Interviewer: The starting design is a 63-residue minibinder against a nucleotide-binding universal stress protein of the UspA family, from Alicyclobacillus.

Target: MKKIVLATDGSPSAHKAADMVNHLCSAWPDTEVVAVYVSPELPYPYAMSLEDYRREENLYALDVRQDLMQHLTPAVRPSVTFRHMFGDPCRCICEVAEEETADVVVMGSNGKGVLDRLLMGSVSRGVVDRSKVPVLVVRAS

Starting binder: MKKVYFILKTEDETIILESPASQAVEALKLYLEIKKKLEEQGFDVNDYPEESYESYEEAKKKL

Co-folded model of the target and the binder:
């Protein structure tokens, strides 16, 4: 284990994925983590410009990064690189995993818009279907 | 693309490791190491006998 891509959006399932990364990095202490938050490119409703949308997402990505760092242990934090991207989440996550030559993608089963713990969200399902790298999906029992 | 799946359950989490079949040996090694490390950390880990799953939806039905 040399490199993990952690897909995160600050959701409860993303916190479970971060907890799993803590365990993996405890098991393989020299592991690097590339954390990825992807903002969709789709414009918001007519009351918001694309520029306003991107500014709000840039600010939110800082919150996602801070929240993630609080969930990761002090031993893991120095090995984390955080990437914020705009695009299709499934494509972006898979591209980062290939670019970084990741050994595994770790992610929660649900995103911020899906609350049913028995269902896999469209992003995690899309990553599982598309990825050429092993995907570890974490959810509450 | 053919895929393989491995499923672990603890009291708190369900963990699904999915890999392309072309990487099944590496995925099995990773699965076994994850299971071992979780047990060493004190988790009571239940696994499921593994057969190749062709899709995530088929694996999910067995949860």
């Amino acid at each position: 284990m040399k490199k993990i891509v952690l897909a995160t959006d600050g959701s409860p399932s993303a916190h479970k994925a971060a907890d799993m990364v803590n365990h993996l990095c405890s098991a393989w202490p020299d592991t690097e983590v590339v954390a990825v938050y992807v903002s969709p490119e789709l414009p918001y409703p007519y009351a918001m410009s694309l520029e306003d949308y991107r500014r709000e997402e840039n600010l939110y990505a800082l919150d996602v990064r801070q929240d993630l760092m609080q969930h990761l242990t002090p031993a893991v934090r120095p090995s984390v690189t955080f990437r914020h991207m705009f695009g299709d989440p499934c494509r972006c996550i898979c591209e980062v995993a290939e670019e970084e030559t990741a050994d595994v993608v770790v992610m929660g089963s649900n995103g911020k818009g899906v609350l049913d713990r028995l269902l896999m969200g469209s992003v995690s399902r899309g990553v599982v279907d598309r990825s050429k790298v092993p995907v570890l999906v974490v959810r509450a029992s | 693309m053919k895929k393989v799946y491995f499923i672990l359950k603890t009291e708190d989490e369900t963990i699904i490791l999915e890999s392309p079949a072309s990487q099944a040996v590496e995925a099995l090694k990773l699965y076994l190491e994850i299971k071992k490390k979780l047990e060493e950390q004190g988790f009571d880990v239940n696994d499921y006998p593994e057969e190749s799953y062709e899709s995530y939806e088929e694996a999910k039905k067995k949860l």

How does it sit?

Designer: The structures and outcomes here are computed, so they are plausible but unconfirmed by measurement. The binder's second strand pairs with a target strand, with T14, I16 and A18's predecessor E18 making backbone hydrogen bonds to target R139, V137 and V135. Its first helix lies against target H23, L24, A27, W28 and V104, while E57 in its second helix forms a salt bridge with target R125.

Interviewer: The first trial is L30->N, in the first helix, where leucine rests against target V104. Is this variant predicted to be the better binder?

Designer: No, predicted far worse. The binder no longer has a reliable placement. A small polar amide probably cannot replace leucine on this hydrophobic patch.

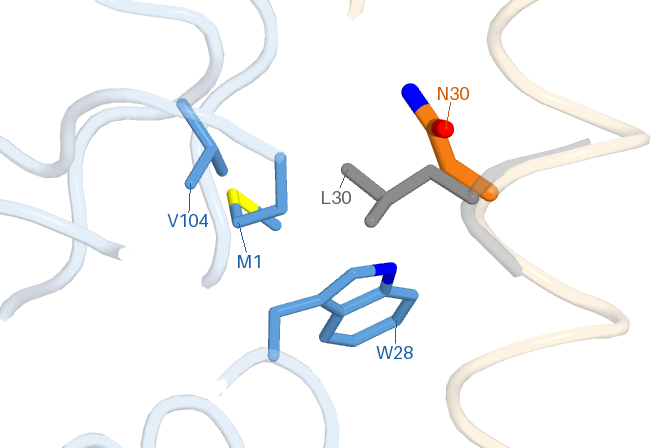
L30->N overlaid on the earlier pose near target M1, W28 and V104, with the old side chain gray, the new one orange and target residues blue. Throughout, dashed lines are the polar contacts of just the one model drawn; the text counts only contacts that most of the models share.

Interviewer: On the pairing strand, E18 touches target V128 and bonds to the backbone of target V135. Does E18->A strengthen or weaken the complex?

Designer: It greatly strengthens the predicted complex and becomes the incumbent, the design that further swaps build on. Alanine keeps both contacts, and binder Y5 now also meets target V128. The likely benefit is no longer having a charge against that nonpolar side chain.

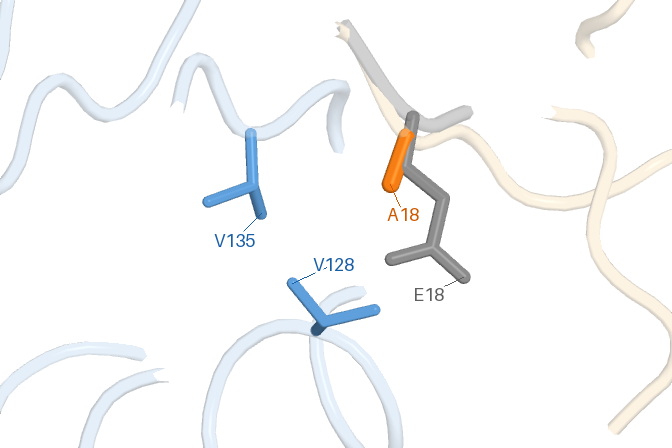
E18->A with target V128 and V135.

Interviewer: Next come L30->E and L38->F together. In the first helix, L30 contacts target V104 and L38 grazes target H23. Does the pair improve complementarity?

Designer: No, predicted binding worsens sharply. F38 settles against target M20 and H23, but E30 only skims target M1, D103, V104 and P134. I suspect the charge at 30, given the asparagine result, though this trial cannot separate the swaps.

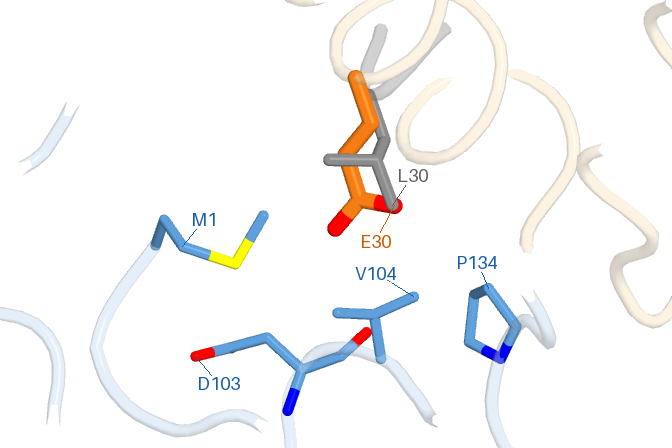
L30->E with target M1, D103, V104 and P134.

Interviewer: K3, on the first strand, hydrogen-bonds to the backbone of target V128 and S131 and leans on target D129. Is K3->N predicted to bind better?

Designer: No, predicted comparable. Asparagine keeps only the bond to target V128, while binder L30 gains target P134. Lysine's extra contacts appear dispensable.

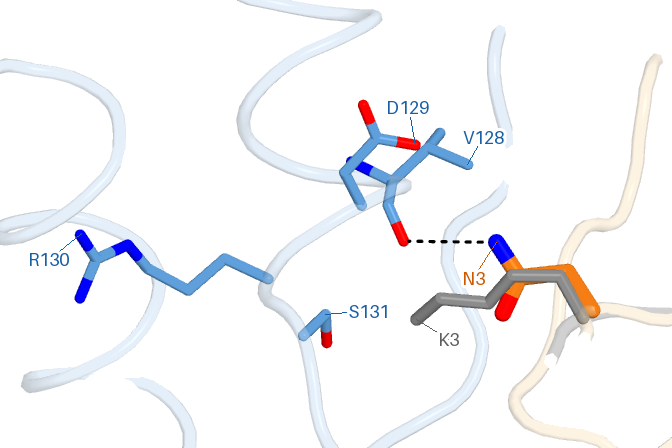
K3->N with target V128, D129, R130 and S131.

Interviewer: Does L38->E, replacing the leucine that grazes target H23, strengthen or weaken the complex?

Designer: It does neither in the prediction. E38 has no lasting contact, and the helix trades partners: L30 and E33 gain target W28 and A27, while I34 and K37 lose target L24 and A27. Those shifts may cancel.

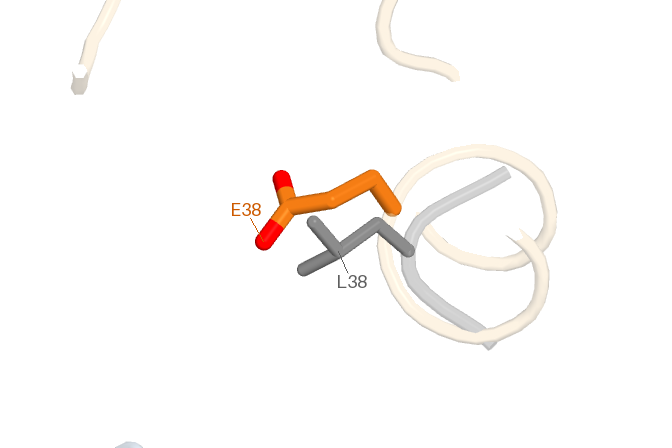
L38->E, with the old binder overlaid on the new pose and no target residue close enough to draw.

Interviewer: D12, in a loop, shares a backbone hydrogen bond with target S141. Does D12->N improve the fit?

Designer: No, modelled binding is essentially unchanged. The bond survives, presumably because it needs no side-chain charge.

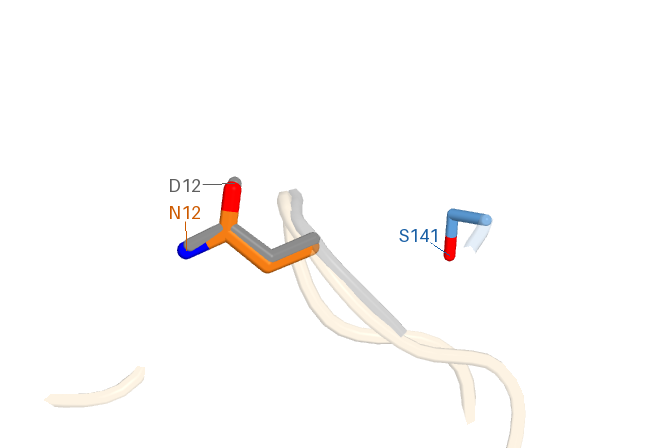
D12->N with target S141.

Interviewer: Is D12->T, at that same link to target S141, predicted to be the better binder?

Designer: No, predicted comparable. Branched threonine keeps the link too, suggesting that the main chain does the work here.

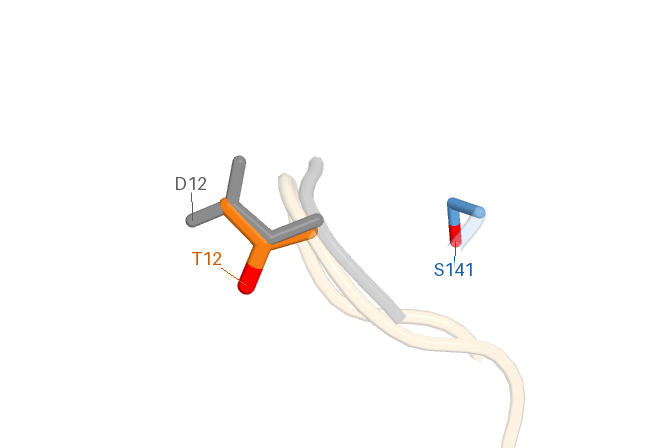
D12->T with target S141.

Interviewer: K37, in the first helix, lies against target A27 and W28. Does K37->A strengthen or weaken the complex?

Designer: It strengthens the modelled complex and joins E18->A in the incumbent. Alanine retains only target W28, but binder L38 now reaches target M20, and Q41 rests on target H23. A short, helix-favoring residue may let the helix seat more closely.

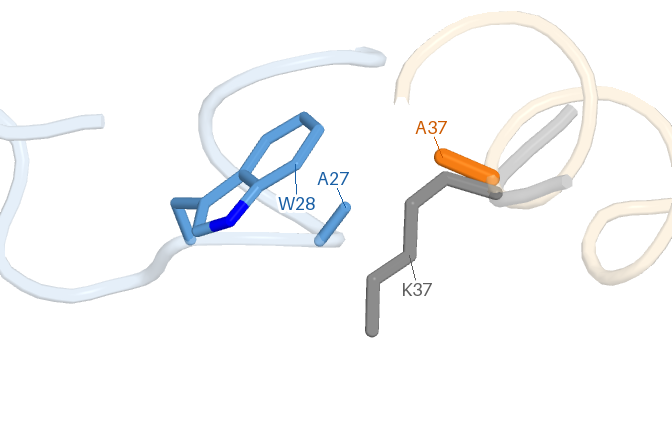
K37->A with target A27 and W28.

Interviewer: K60, in the second helix, starts out near the like charge of target R139 but has no stable contact in the incumbent. Does K60->L improve complementarity?

Designer: No, predicted binding stays level. Leucine finds no partner either, and binder T14 loses a hydrogen bond to target S141. Position 60 seems peripheral.

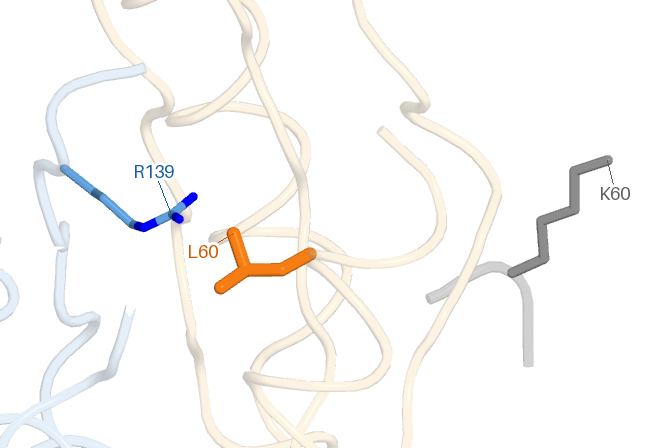
L60 in place of lysine (K60->L) near target R139, with the old binder overlaid on the new pose.

Interviewer: I15->L and S19->A come together on the pairing strand. I15 touches target M20 and L136, and S19 touches target P134. Is this variant predicted to bind better?

Designer: Yes, predicted better, and both swaps enter the incumbent. L15 keeps target M20 and exchanges target L136 for V138. A19 stays on target P134, which binder L30 now also reaches, while I34 loses target L136. Leucine's shape may fit better, or alanine may suit the nonpolar proline ring, but neither can be credited alone.

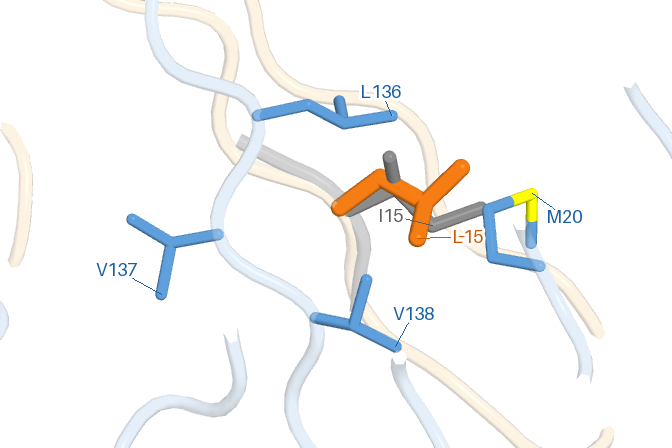
I15->L with target M20, L136, V137 and V138.

Interviewer: K62, late in the second helix, has no regular partner on the target. Does K62->S strengthen or weaken the complex?

Designer: Neither, by the prediction. Serine also makes no lasting contact, probably because it lies outside the interface.

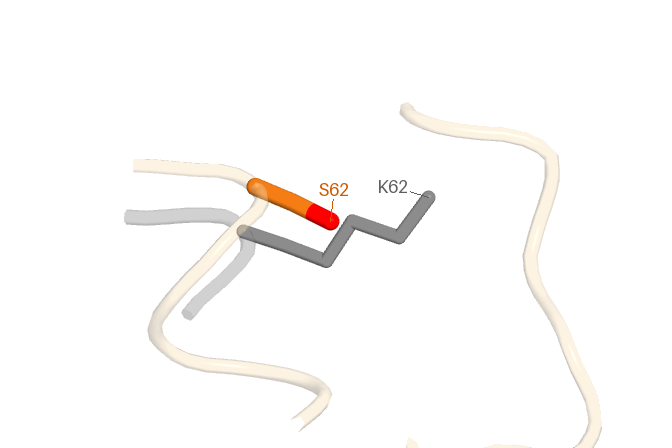
K62->S, with no target residue close enough to draw.

Interviewer: Y5, on the first strand, sits against target V128. Does Y5->F improve the fit?

Designer: No, expected binding is about the same. Phenylalanine holds that contact, and binder T14 regains its bond to target S141. The ring seems sufficient without the hydroxyl.

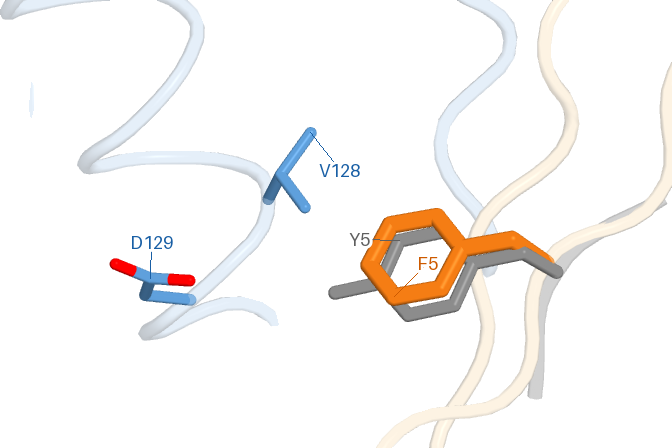
Y5->F with target V128 and D129.

Interviewer: L63, the binder's terminal residue, has no consistent target contact. Is L63->T predicted to be the better binder?

Designer: No, predicted comparable. Threonine adds a hydrogen bond to target R139, but at a chain end that may be worth little more than bonding to water.

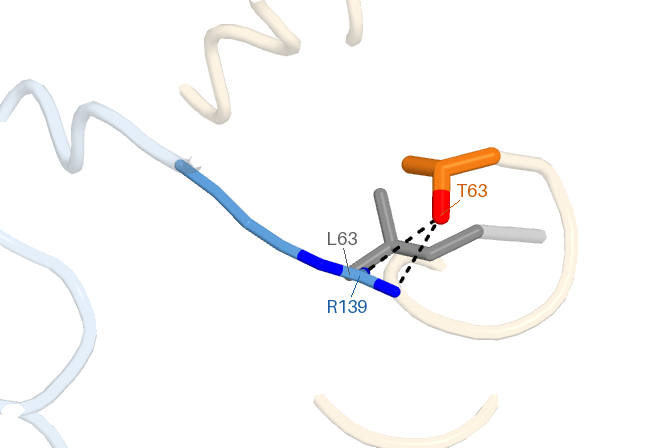
L63->T with target R139.

Interviewer: E13->R comes with V25->P. The backbone of E13, on the pairing strand, bonds to target S141, while V25 in the first helix has no steady partner. Do they strengthen or weaken the complex?

Designer: They do neither, as modelled. R13 keeps the bond and forms a salt bridge with target D19, but also approaches the positive target K16, so attraction and repulsion may offset. P25 remains unengaged, and the swaps' separate effects are unknown.

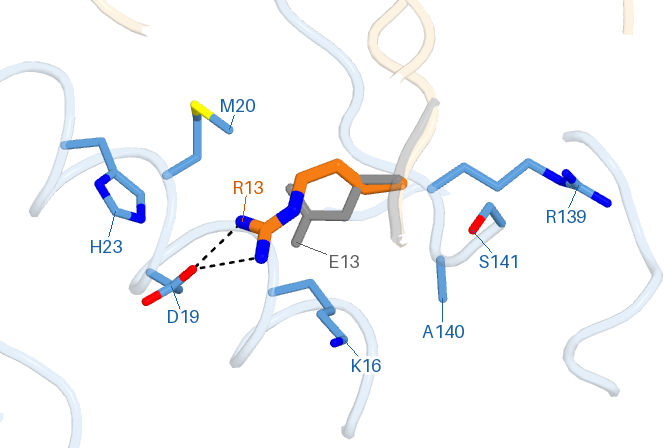
E13->R with target residues including K16, D19 and S141.

Interviewer: L38 now nestles against target M20 and H23. Does L38->F alone improve complementarity?

Designer: No, predicted binding worsens. Phenylalanine touches the same pair, but binder Q41 loses its packing against target H23, and E13 comes near the like charge of target D19. The larger ring probably crowds this part of the interface.

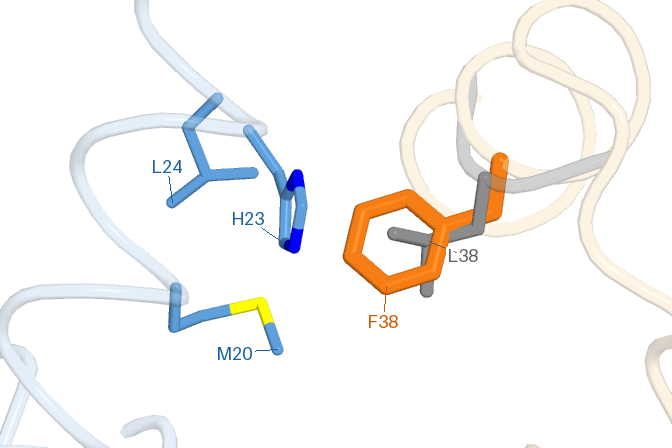
L38->F with target M20, H23 and L24.

Interviewer: E33, in the first helix, leans on target W28. Is E33->D predicted to bind better?

Designer: No, predicted comparable. Aspartate still reaches the tryptophan, so the extra length appears unnecessary.

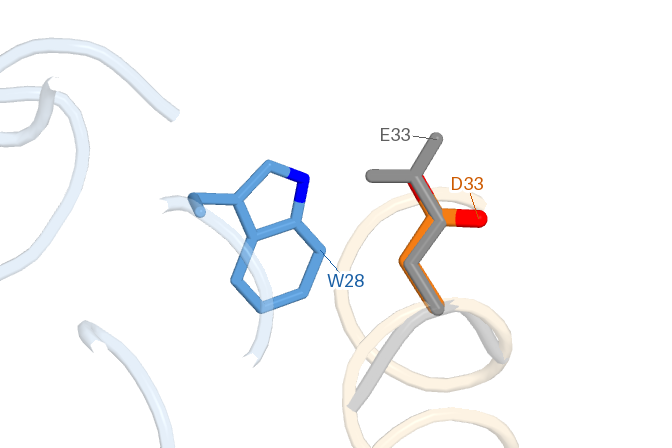
E33->D with target W28.

Interviewer: Loop residue E11 just brushes target S141. Does E11->D strengthen or weaken the complex?

Designer: It is predicted to do neither. Aspartate makes the same glancing contact, so there is probably little to gain or lose.

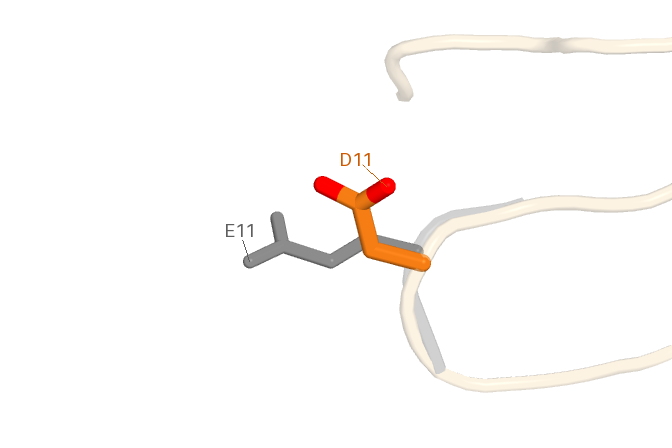
E11->D, with no target residue close enough to draw.

Interviewer: L30->Y is paired with E57->D. L30 covers target V104 and P134, and E57 makes the salt bridge to target R125. Do they improve the fit?

Designer: No, computed binding worsens. Y30 keeps target P134, touches target M1 and hydrogen-bonds to target D103, but leaves target V104. The shorter D57 loses the salt bridge. Either loss, or both, could be responsible.

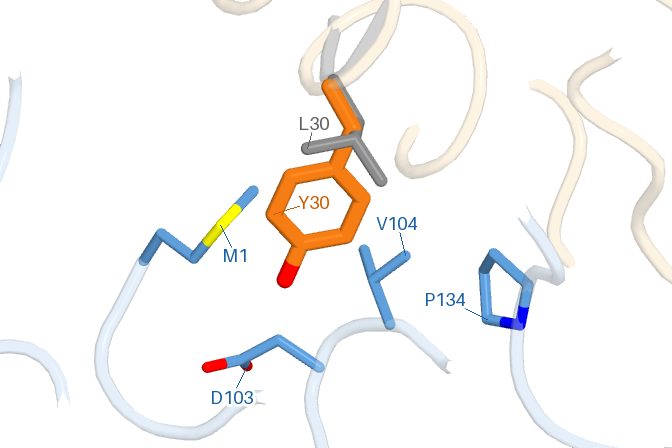
L30->Y with target M1, D103, V104 and P134.

Interviewer: D12->K comes with Q41->L. D12 has its backbone bond to target S141, and Q41, in the first helix, both touches and hydrogen-bonds to target H23. Is this variant predicted to be the better binder?

Designer: No, predicted comparable. K12 keeps the backbone bond, L41 stays on the histidine without hydrogen bonds, and binder E13 gains target V138. Packing may suffice at 41, unless the swaps compensate for each other.

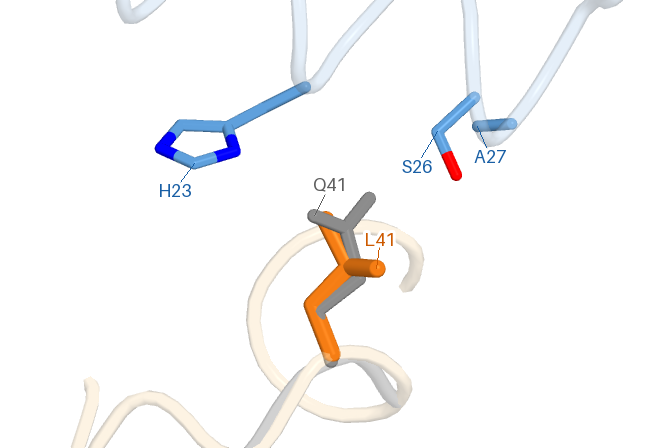
Q41->L with target H23, S26 and A27.

Interviewer: Which design comes out best overall?

Designer: The incumbent carrying I15->L, E18->A, S19->A and K37->A. It is predicted to bind far better than the start, with a confidently modelled interface.

Final binder: MKKVYFILKTEDETLILAAPASQAVEALKLYLEIKKALEEQGFDVNDYPEESYESYEEAKKKL

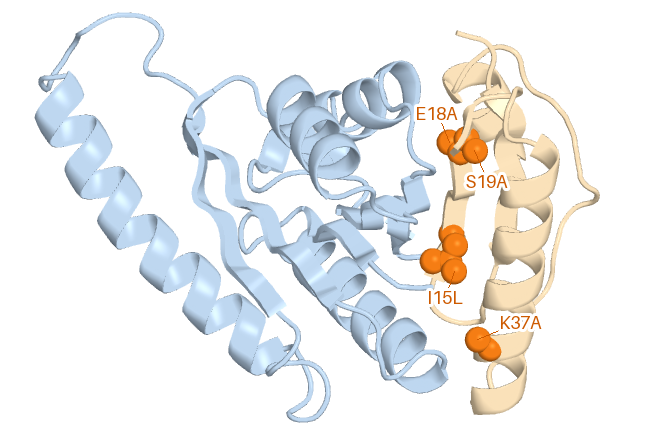
The final complex, with the target pale blue, the binder pale orange and side chains that differ from the start as orange spheres.

Interviewer: What does this target want from a binder?

Designer: The predictions favor a strand that pairs with target V135, V137 and R139 through its backbone and offers nonpolar side chains. Alanine in place of glutamate at binder 18, beside target V128, gives the clearest gain, and either tyrosine or phenylalanine at 5 can cover that same valine. Leucine at 15 and alanine at 19 are favored as a pair.

Along the binder's first helix, they favor leucine at 30 against target V104 and P134, and a small residue at 37 beside target W28. Leucine suits 38, near target M20 and H23. Keeping E57 within reach of target R125 is prudent, though its contribution is never isolated.

They argue against polar replacements at 30 and a bulky ring at 38. Swaps at binder 11, 12 and the chain's far end make little predicted difference, even when one adds a hydrogen bond.